Tuning a nanobody against an archaeal AbiV protein

The surface this nanobody covers is mostly helical, with short loops alongside, and it mixes hydrophobic side chains with polar and charged ones. It belongs to an AbiV family abortive infection protein from a Thorarchaeota archaeon. All structures and outcomes here are model predictions, untested by experiment.

The target sequence: MLDSLEEAILLLEQAHRSGDNIDLEQVVDFIIGQQIRYGQDAGIFVESRNVSRSKVRVYTGEKIQTYLAAKNILTIESTRALVLTRSSSESASSSIAIAASWLENQCFSDFCVAGECKHSTVAFMRYLNALGTNDRLDHMISKLSKFRDGKGGWTGFPYFFTFLALAEIESQIANDELYYALTFAKDRFKRNRSEEPFISRRNEILTCLQNRFGQSLLSHV

The starting nanobody: QVQLQESGGGLVQAGGSLRLSCTYSGQTSNIVSLGWFRQAPGKERETVATIFLYAPIIQYADAVKGRFTISRDNAKDTVYLEMNSLKPEDTAVYYCASREFGKFGFYQYNWGQGTQVTVSS

The two are predicted to dock like this:
């Protein structure tokens, strides 16, 4: 029995990554049920009232400290989760459309770096990738490249979350950023210890890279 | 495997209009999105417009917004690109493509053969 939106999103993410053909209708219906459908906030997804909002984190475990960033990322990730199901249902299609309309009006839909909007920008890139969009992604990655810190990361951006998003994107400009990050990845993984489930989620980056580039590239770092 | 066939290209004067068509067939159940792309001589291929198949989400390149319209006819398995107010800069080979959800969460593309659009000044 589902009692949190975050839990529902994670179930859809796991089904997507494993390729399992599990009946996700109840999970999809739960997510849709958390959406504001009318008014100025139409499109936003909200967490269940009985769920604590302290220590909200992105998928790879980096902290989100502001309520606004946590709210925005929850909506982005709920929408992406519905997109990944490829549901033919009219309710899913309508929910995605309402959410997409709201998302397109936000600063992170173009590229936003104010405070924690960097986290929302990365989440939005993952959403765009799920839609099958390349041109906007390449534009956003081009802007991201200007934040390279020279140590395999991007200044002010969540390291593992950004690396994961890039690993999921099939484009040459994403590959350029991945090659930049690979030089330092071994040290970064060693130095940035975490706990489950984030250890396993961070290791998904390596799985993505192996699938795209093969084991020989990873052994050079 | 998905097969895509473009038609409707040709020569047109600046300010004119064209309608491109793309019929898709084969193993289409995994298609996530369809799109139009273009490649001008000496340039890289670029996205023109895309349409997501599971919700009414359409995206356009900035250079074509307000001039081009992508649409889909589900009954005919056909995607269209209505091109209005054409400029010489729109001269390119236009490709229809499908994006499929692939193994391990990666996407892969299937491409048509392309159709030439030439806009004379």
């Amino acid at each position: 029995m589902l009692d949190s939106l975050e839990e529902a999103i994670l179930l859809l993410e796991q089904a997507h990554r494993s390729g399992d053909n599990i009946d996700l209708e109840q999970v999809v219906d739960f997510i849709i049920g958390q959406q504001i459908r009318y008014g100025q906030d139409a499109g936003i997804f909200v967490e269940s009232r009985n769920v604590s909002r302290s220590k909200v984190r992105v998928y790879t475990g980096e902290k989100i400290q502001t309520y606004l960033a946590a709210k925005n990322i929850l909506t982005i990730e709920s929408t992406r989760a519905l997109v990944l199901t490829r549901s033919s249902s009219e309710s899913a299609s309508s929910s995605i459309a309402i959410a997409a309309s709201w998302l397109e009006n936000q600063c992170f839909s173009d590229f936003c770096v104010a405070g924690e909007c960097k986290h929302s920008t990365v989440a939005f890139m993952r959403y765009l990738n799920a839609l099958g969009t390349n041109d906007r992604l390449d534009h956003m990655i081009s802007k991201l490249s200007k934040f390279r810190d020279g140590k395999g990361g991007w200044t002010g951006f969540p390291y593992f979350f950004t690396f994961l998003a890039l690993a999921e994107i099939e484009s040459q400009i994403a590959n350029d950023e991945l090659y930049y990050a690979l030089t330092f990845a071994k040290d970064r993984f060693k130095r940035n210890r975490s706990e489950e489930p984030f250890i396993s989620r961070r290791n998904e980056i390596l799985t993505c890279l192996q699938n795209r580039f093969g084991q020989s590239l990873l052994s050079h770092v | 495997q998905v097969q895509l066939q473009e038609s409707g290209g040709g020569l047109v004067q600046a300010g004119g209009s064209l309608r491109l068509s793309c019929t898709y067939s084969g193993q289409t159940s995994n298609i996530v999105s369809l799109g139009w792309f273009r490649q001008a001589p000496g340039k890289e291929r670029e996205t023109v417009a895309t349409i997501f198949l599971y919700a009414p989400i359409i995206q356009y390149a900035d250079a074509v917004k307000g001039r081009f319209t992508i649409s889909r006819d589900n009954a005919k398995d056909t995607v269209y690109l209505e091109m209005n107010s054409l400029k010489p800069e729109d001269t390119a080979v236009y490709y229809c493509a499908s994006r499929e959800f692939g193994k391990f969460g990666f996407y892969q593309y299937n491409w048509g053969q392309g159709t030439q659009v030439t806009v004379s000044s």

Numbering runs sequentially along each chain, without an antibody scheme. At the outset, the binder's CDR2 loop covers a hydrophobic patch around target Val83, Ile96 and Leu131, while CDR3 reaches across His16, Asn129 and Arg212. A script chooses the mutations, all in the binder, and each design is compared with the best so far, the baseline.

Should R99Y bind the target worse than the starting design? No, it is predicted to bind better, and it becomes the baseline. In CDR3, Arg99 hydrogen-bonds to target Asn129, Asn134 and the Gly132 backbone. Tyr99 bonds to both the side chain and backbone of Asn129 and lies against Gly132, so a rigid ring with a polar tip seems to suit this spot. The binder's CDR1 also gains contacts with target Arg86 and Leu131.

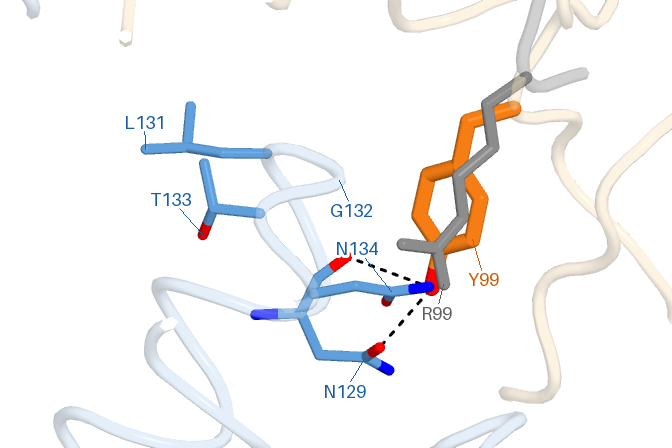
R99Y near target Asn129 and Gly132, with the old side chain gray, the new one orange and target residues blue. The close-ups each come from a single predicted structure, whose polar contacts are dashed; the description keeps to bonds found in a majority of the models.

Does I57L/G105D/Y107S damage the interface? Yes, predicted binding suffers badly, and no reliable pose emerges. Binder Ile57 rests on target Ala100 and Leu131, and Tyr107 on His16 and Ala130. Gly105 only grazes the surface, but an aspartate there might be repelled by target Glu168. Any of these changes could be responsible.

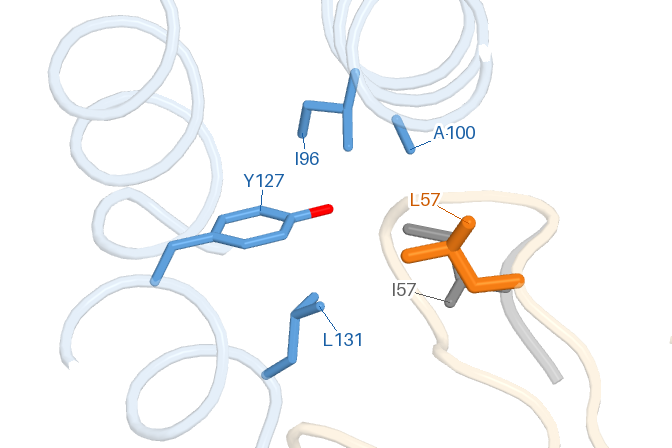
I57L near target Ile96, Ala100 and Leu131.

Does F104L/Y107P leave affinity intact? No, predicted affinity drops sharply, and the model cannot place the binder with confidence. CDR3 gives up the Phe104 ring, which lies against target Thr207, Cys208 and Asn211, along with the Tyr107 ring. Proline may also distort the loop.

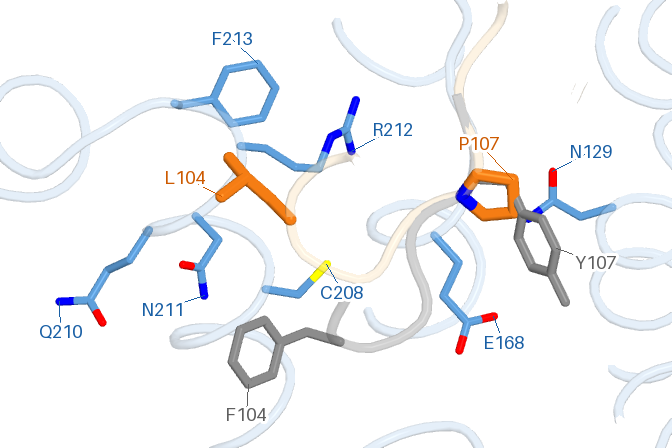
F104L/Y107P laid onto the baseline pose, near target Asn129, Cys208 and Asn211.

What does Y99R/Y107L do to the strength of the complex? It is predicted to weaken it. Arg99 regains its bond to target Asn134 but lacks tyrosine's bond to the Asn129 backbone. Leu107 still touches target Ala130 but leaves His16. The result agrees with the earlier preference for Tyr99, though the leucine may contribute.

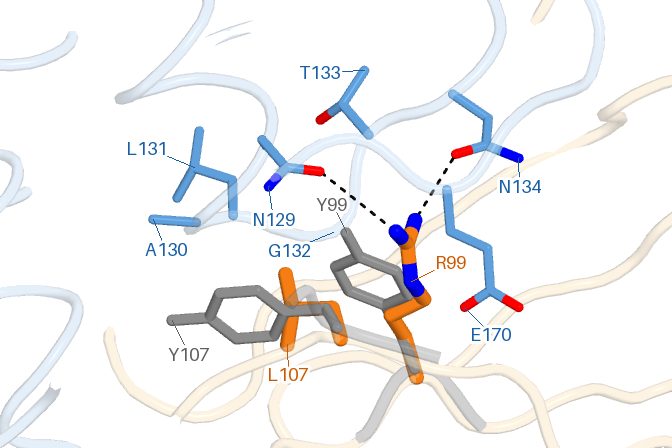
Y99R/Y107L near target Asn129, Ala130 and Asn134.

Should A55I/F101Y bind worse than the baseline? Yes, far worse by prediction, with no dependable pose. In CDR2, little Ala55 nestles against target Ser93 and Ile96, where isoleucine may not fit. In CDR3, Phe101 touches target His16, and tyrosine adds a hydroxyl to that ring. This design cannot separate the two effects.

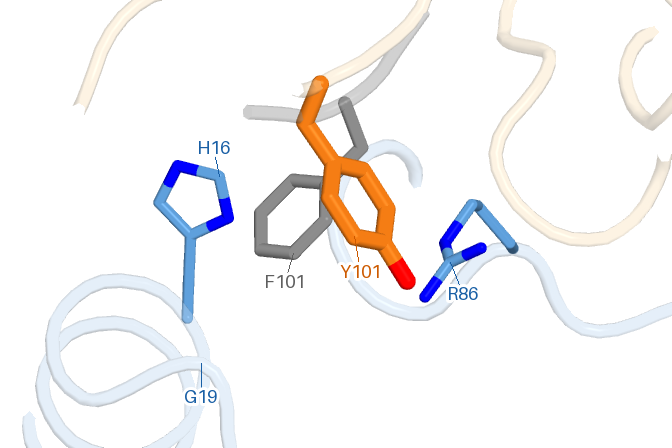
F101Y laid onto the baseline pose, near target His16 and Arg86.

Is S33I/Y54E/Q59R harmful to the interface? Yes, the model expects a large loss and finds no convincing pose. Isoleucine lacks the hydroxyl that binder Ser33 offers the target's Leu131 backbone. Glutamate could in principle pair with target Arg86, but it replaces the Tyr54 ring already lying there. Binder Gln59, beside target Thr133, becomes longer and charged.

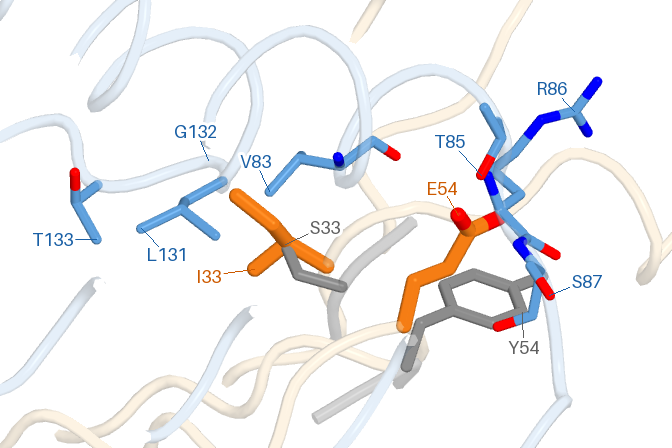
S33I and Y54E laid onto the baseline pose, near target Arg86 and Leu131.

Does affinity survive Y99F/F106N? No, computed affinity falls steeply, and the binder adopts a different pose. Phe99 lacks the hydroxyl for bonding to target Asn129 and ends up by Gln210, Gly214 and Leu217. Binder Phe106 touches target Glu168, Glu170 and Arg212, whereas Asn106 finds no lasting partner. Either loss could unseat CDR3.

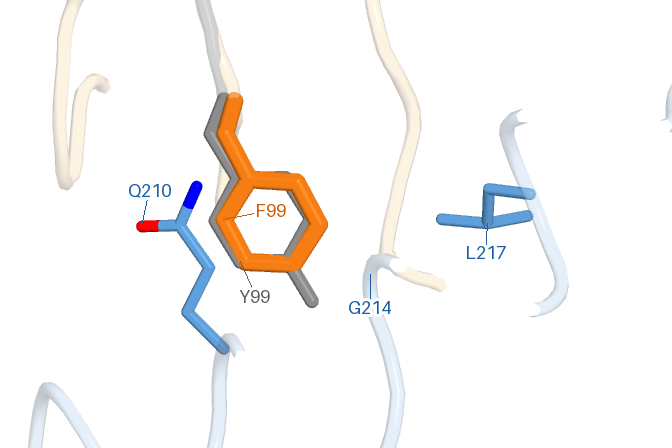
Y99F near target Gln210, Gly214 and Leu217, with the old binder laid onto the new pose.

How does E100A/F106L affect the complex? It is predicted to strengthen it, and both mutations carry forward. Neither glutamate nor alanine at binder position 100 holds a steady contact. Leu106 settles against target Cys208, Asn211 and Arg212, and binder Tyr99 and Phe101 pick up nearby leucines. A compact hydrophobic side chain may seat the loop better, though removing the charge could also help.

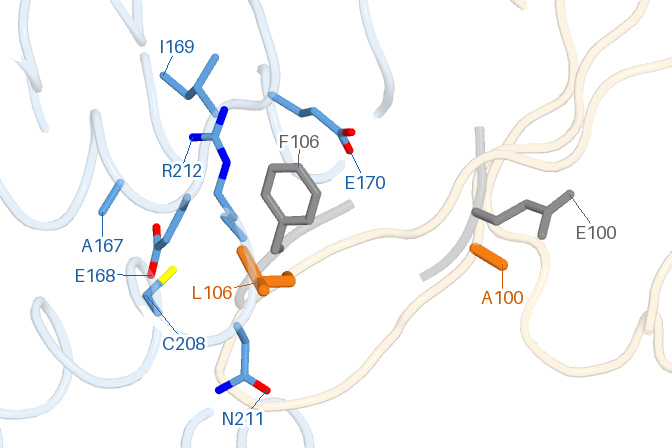
E100A/F106L near target Glu168, Cys208, Asn211 and Arg212.

Should we expect V32F/F101Y/Q108S to bind worse? No, predicted binding improves, making this the baseline. In CDR1, Val32 touches only target Arg86, while the larger Phe32 also reaches hydrophobic Val83 and Leu84. Tyr101 adds a hydrogen bond to the target's His16 backbone, and binder Tyr107 now bonds to His16 too. Ser108 merely brushes target Glu170. Since Tyr101 works here, suspicion for the A55I/F101Y result shifts toward Ile55, although the background differs.

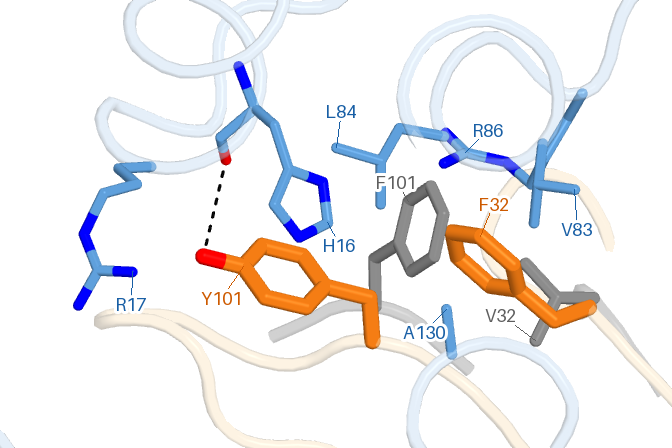
V32F and F101Y near target His16, Val83, Leu84 and Arg86.

Does Y101K/F104Y/Y107F hurt the interface? Yes, modelled binding suffers heavily, leaving no trustworthy pose. Lys101 replaces the ring bonded to the target's His16 backbone, and Phe107 lacks the hydroxyl for its own bond to His16. Tyr104 adds a polar tip near target Thr207 and Asn211. Losing the grip on the histidine is a plausible cause.

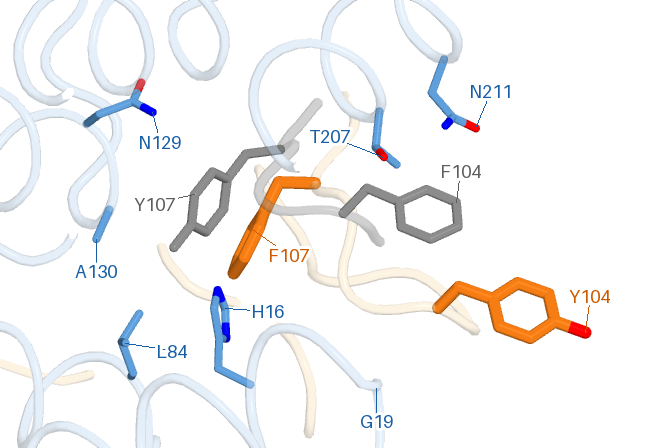
F104Y and Y107F laid onto the baseline pose, near target His16, Thr207 and Asn211.

Does Y101F alone preserve affinity? No, predicted affinity plunges and the pose becomes uncertain. Only a hydroxyl is removed, which points to the bond with the target's His16 backbone as important. Earlier baselines dock well with Phe101, however, so this dependence seems to arise with the surrounding mutations.

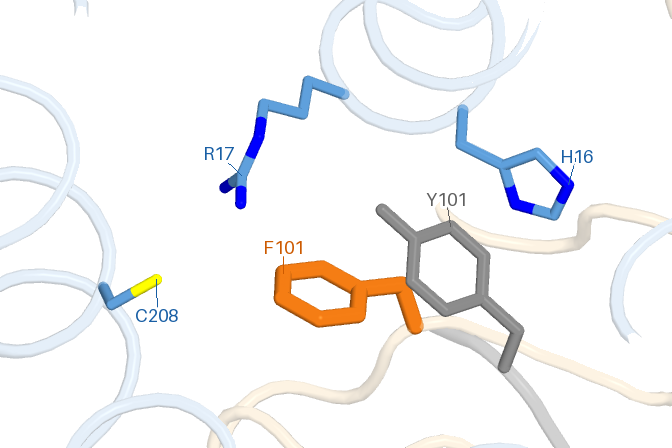
Y101F near target His16 and Arg17.

What does N30P/Y107W do to binding strength? It greatly weakens it in the prediction, with no clear pose. Proline removes the hydrogen bond from binder Asn30 to target Arg86 and constrains CDR1. Tryptophan may be too bulky for the place Tyr107 occupies by target His16 and Ala130.

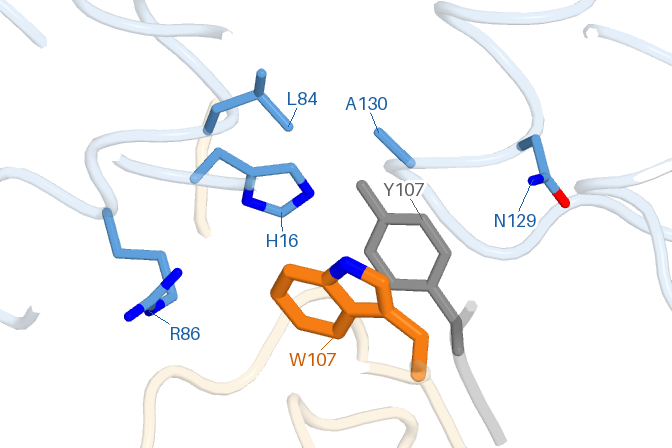
Y107W laid onto the baseline pose, near target His16 and Ala130.

Should S108F/Y109F bind less well than the baseline? Yes, much less well according to the model, which settles on no firm pose. Phe108 puts a large nonpolar ring where serine skims target Glu170. Phe109 lacks the hydroxyl that binder Tyr109 offers the target's Gly132 backbone. Crowding, the lost bond or both may be to blame.

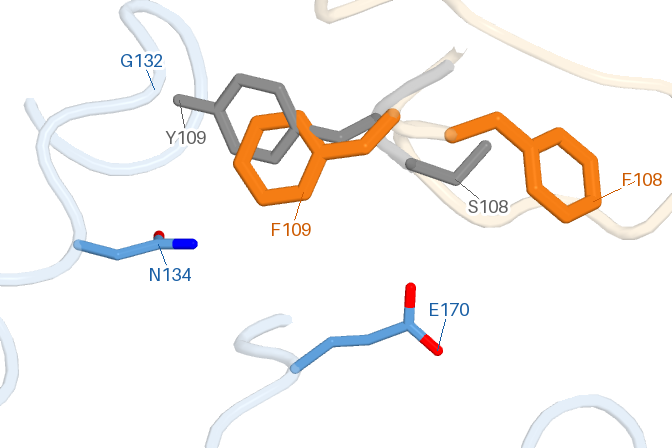
S108F/Y109F laid onto the baseline pose, near target Gly132, Asn134 and Glu170.

Does F32I/Y107S damage the interface? Yes, predicted binding suffers severely, and the pose shifts. Ile32 keeps target Arg86 but loses Val83 and Leu84, while Ser107 leaves target His16 and Ala130. Binder Tyr99 and Tyr101 also lose contacts with Asn129 and His16, suggesting that these rings help hold one another in place.

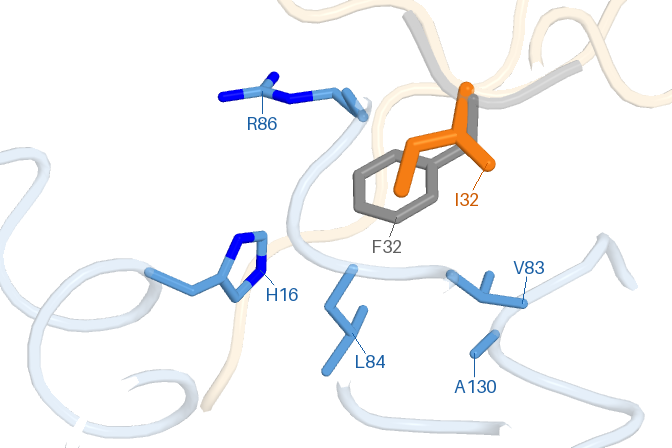
F32I near target Val83, Leu84 and Arg86.

Does N30Q/I31L leave affinity intact? Predicted affinity actually increases, and this becomes the baseline. Gln30 preserves the CDR1 hydrogen bond to target Arg86, and Leu31 grazes that arginine just as isoleucine does. The contacts do not explain the gain.

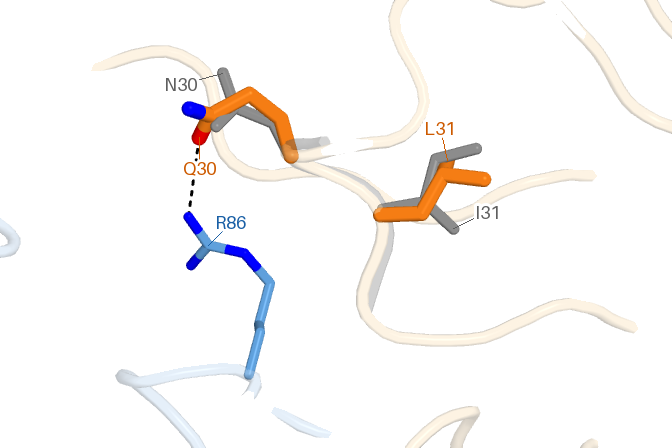
N30Q/I31L beside target Arg86.

What effect does F32V/F104E have on the complex? The model predicts a much weaker one, without a reliable pose. Valine shortens the reach of binder Phe32, which by now spans target His16, Val83, Leu84 and Arg86. Glutamate puts a charge where the Phe104 ring meets target Thr207 and Asn211. Both changes probably sacrifice close packing.

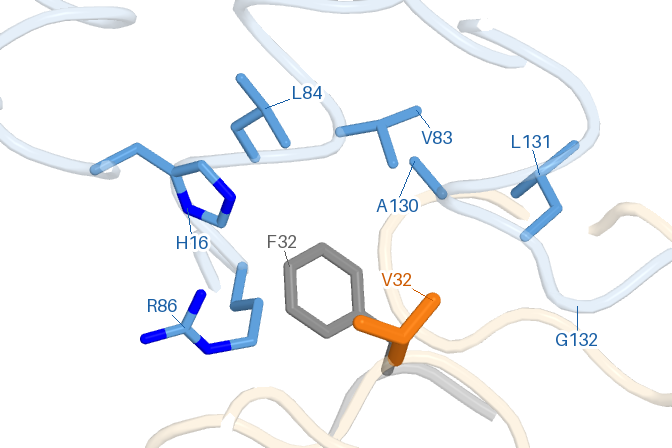
F32V laid onto the baseline pose, near target His16, Val83, Leu84 and Arg86.

Should Y99W/Y101R bind worse than the baseline? Yes, it is expected to bind far worse, and its placement is uncertain. Trp99 is larger and lacks the hydroxyl facing target Asn129. Arg101 trades the ring at target His16 for a positive charge near Arg17. Both can donate hydrogen bonds, but probably not with tyrosine's geometry.

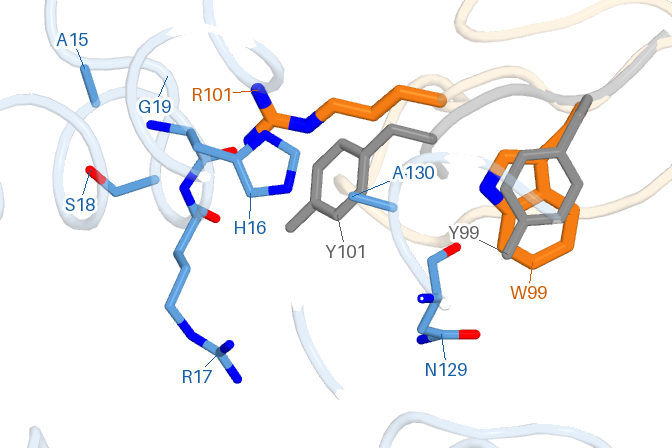
Y99W/Y101R laid onto the baseline pose, near target His16, Arg17 and Asn129.

The best design overall is the N30Q/I31L baseline, which carries N30Q/I31L/V32F/R99Y/E100A/F101Y/F106L/Q108S relative to the start. It is predicted to bind far better than the starting nanobody, with a confidently modelled interface.

The final sequence: QVQLQESGGGLVQAGGSLRLSCTYSGQTSQLFSLGWFRQAPGKERETVATIFLYAPIIQYADAVKGRFTISRDNAKDTVYLEMNSLKPEDTAVYYCASYAYGKFGLYSYNWGQGTQVTVSS

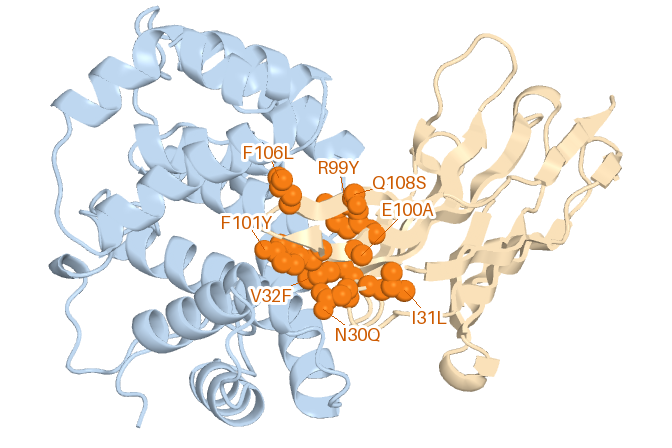
The final complex, with the target pale blue, the binder pale orange and side chains that differ from the start as orange spheres.

So what does this target want? The predictions favor tyrosines at binder positions 99 and 101, bonding to target Asn129 and the His16 backbone, and these preferences are backed by single mutations. The remaining advice rests on contacts and combined mutations. It favors Tyr107 at target His16, Tyr109 at the Gly132 backbone, and a phenylalanine at binder position 32 to span target Val83, Leu84 and Arg86. Binder Gln30 and Ser33 supply polar partners for target Arg86 and the Leu131 backbone.

The favored designs also keep CDR2 intact, with Phe52, a small Ala55 and Ile57 on the hydrophobic patch and Tyr54 against target Arg86. In CDR3, they pair Phe104 with a hydrophobic Leu106 near target Asn211 and Arg212. The predictions argue against stripping hydroxyls from the interface tyrosines, replacing the rings at 32, 104 or 107 with smaller or charged side chains, and forcing bulk or proline into closely fitted positions.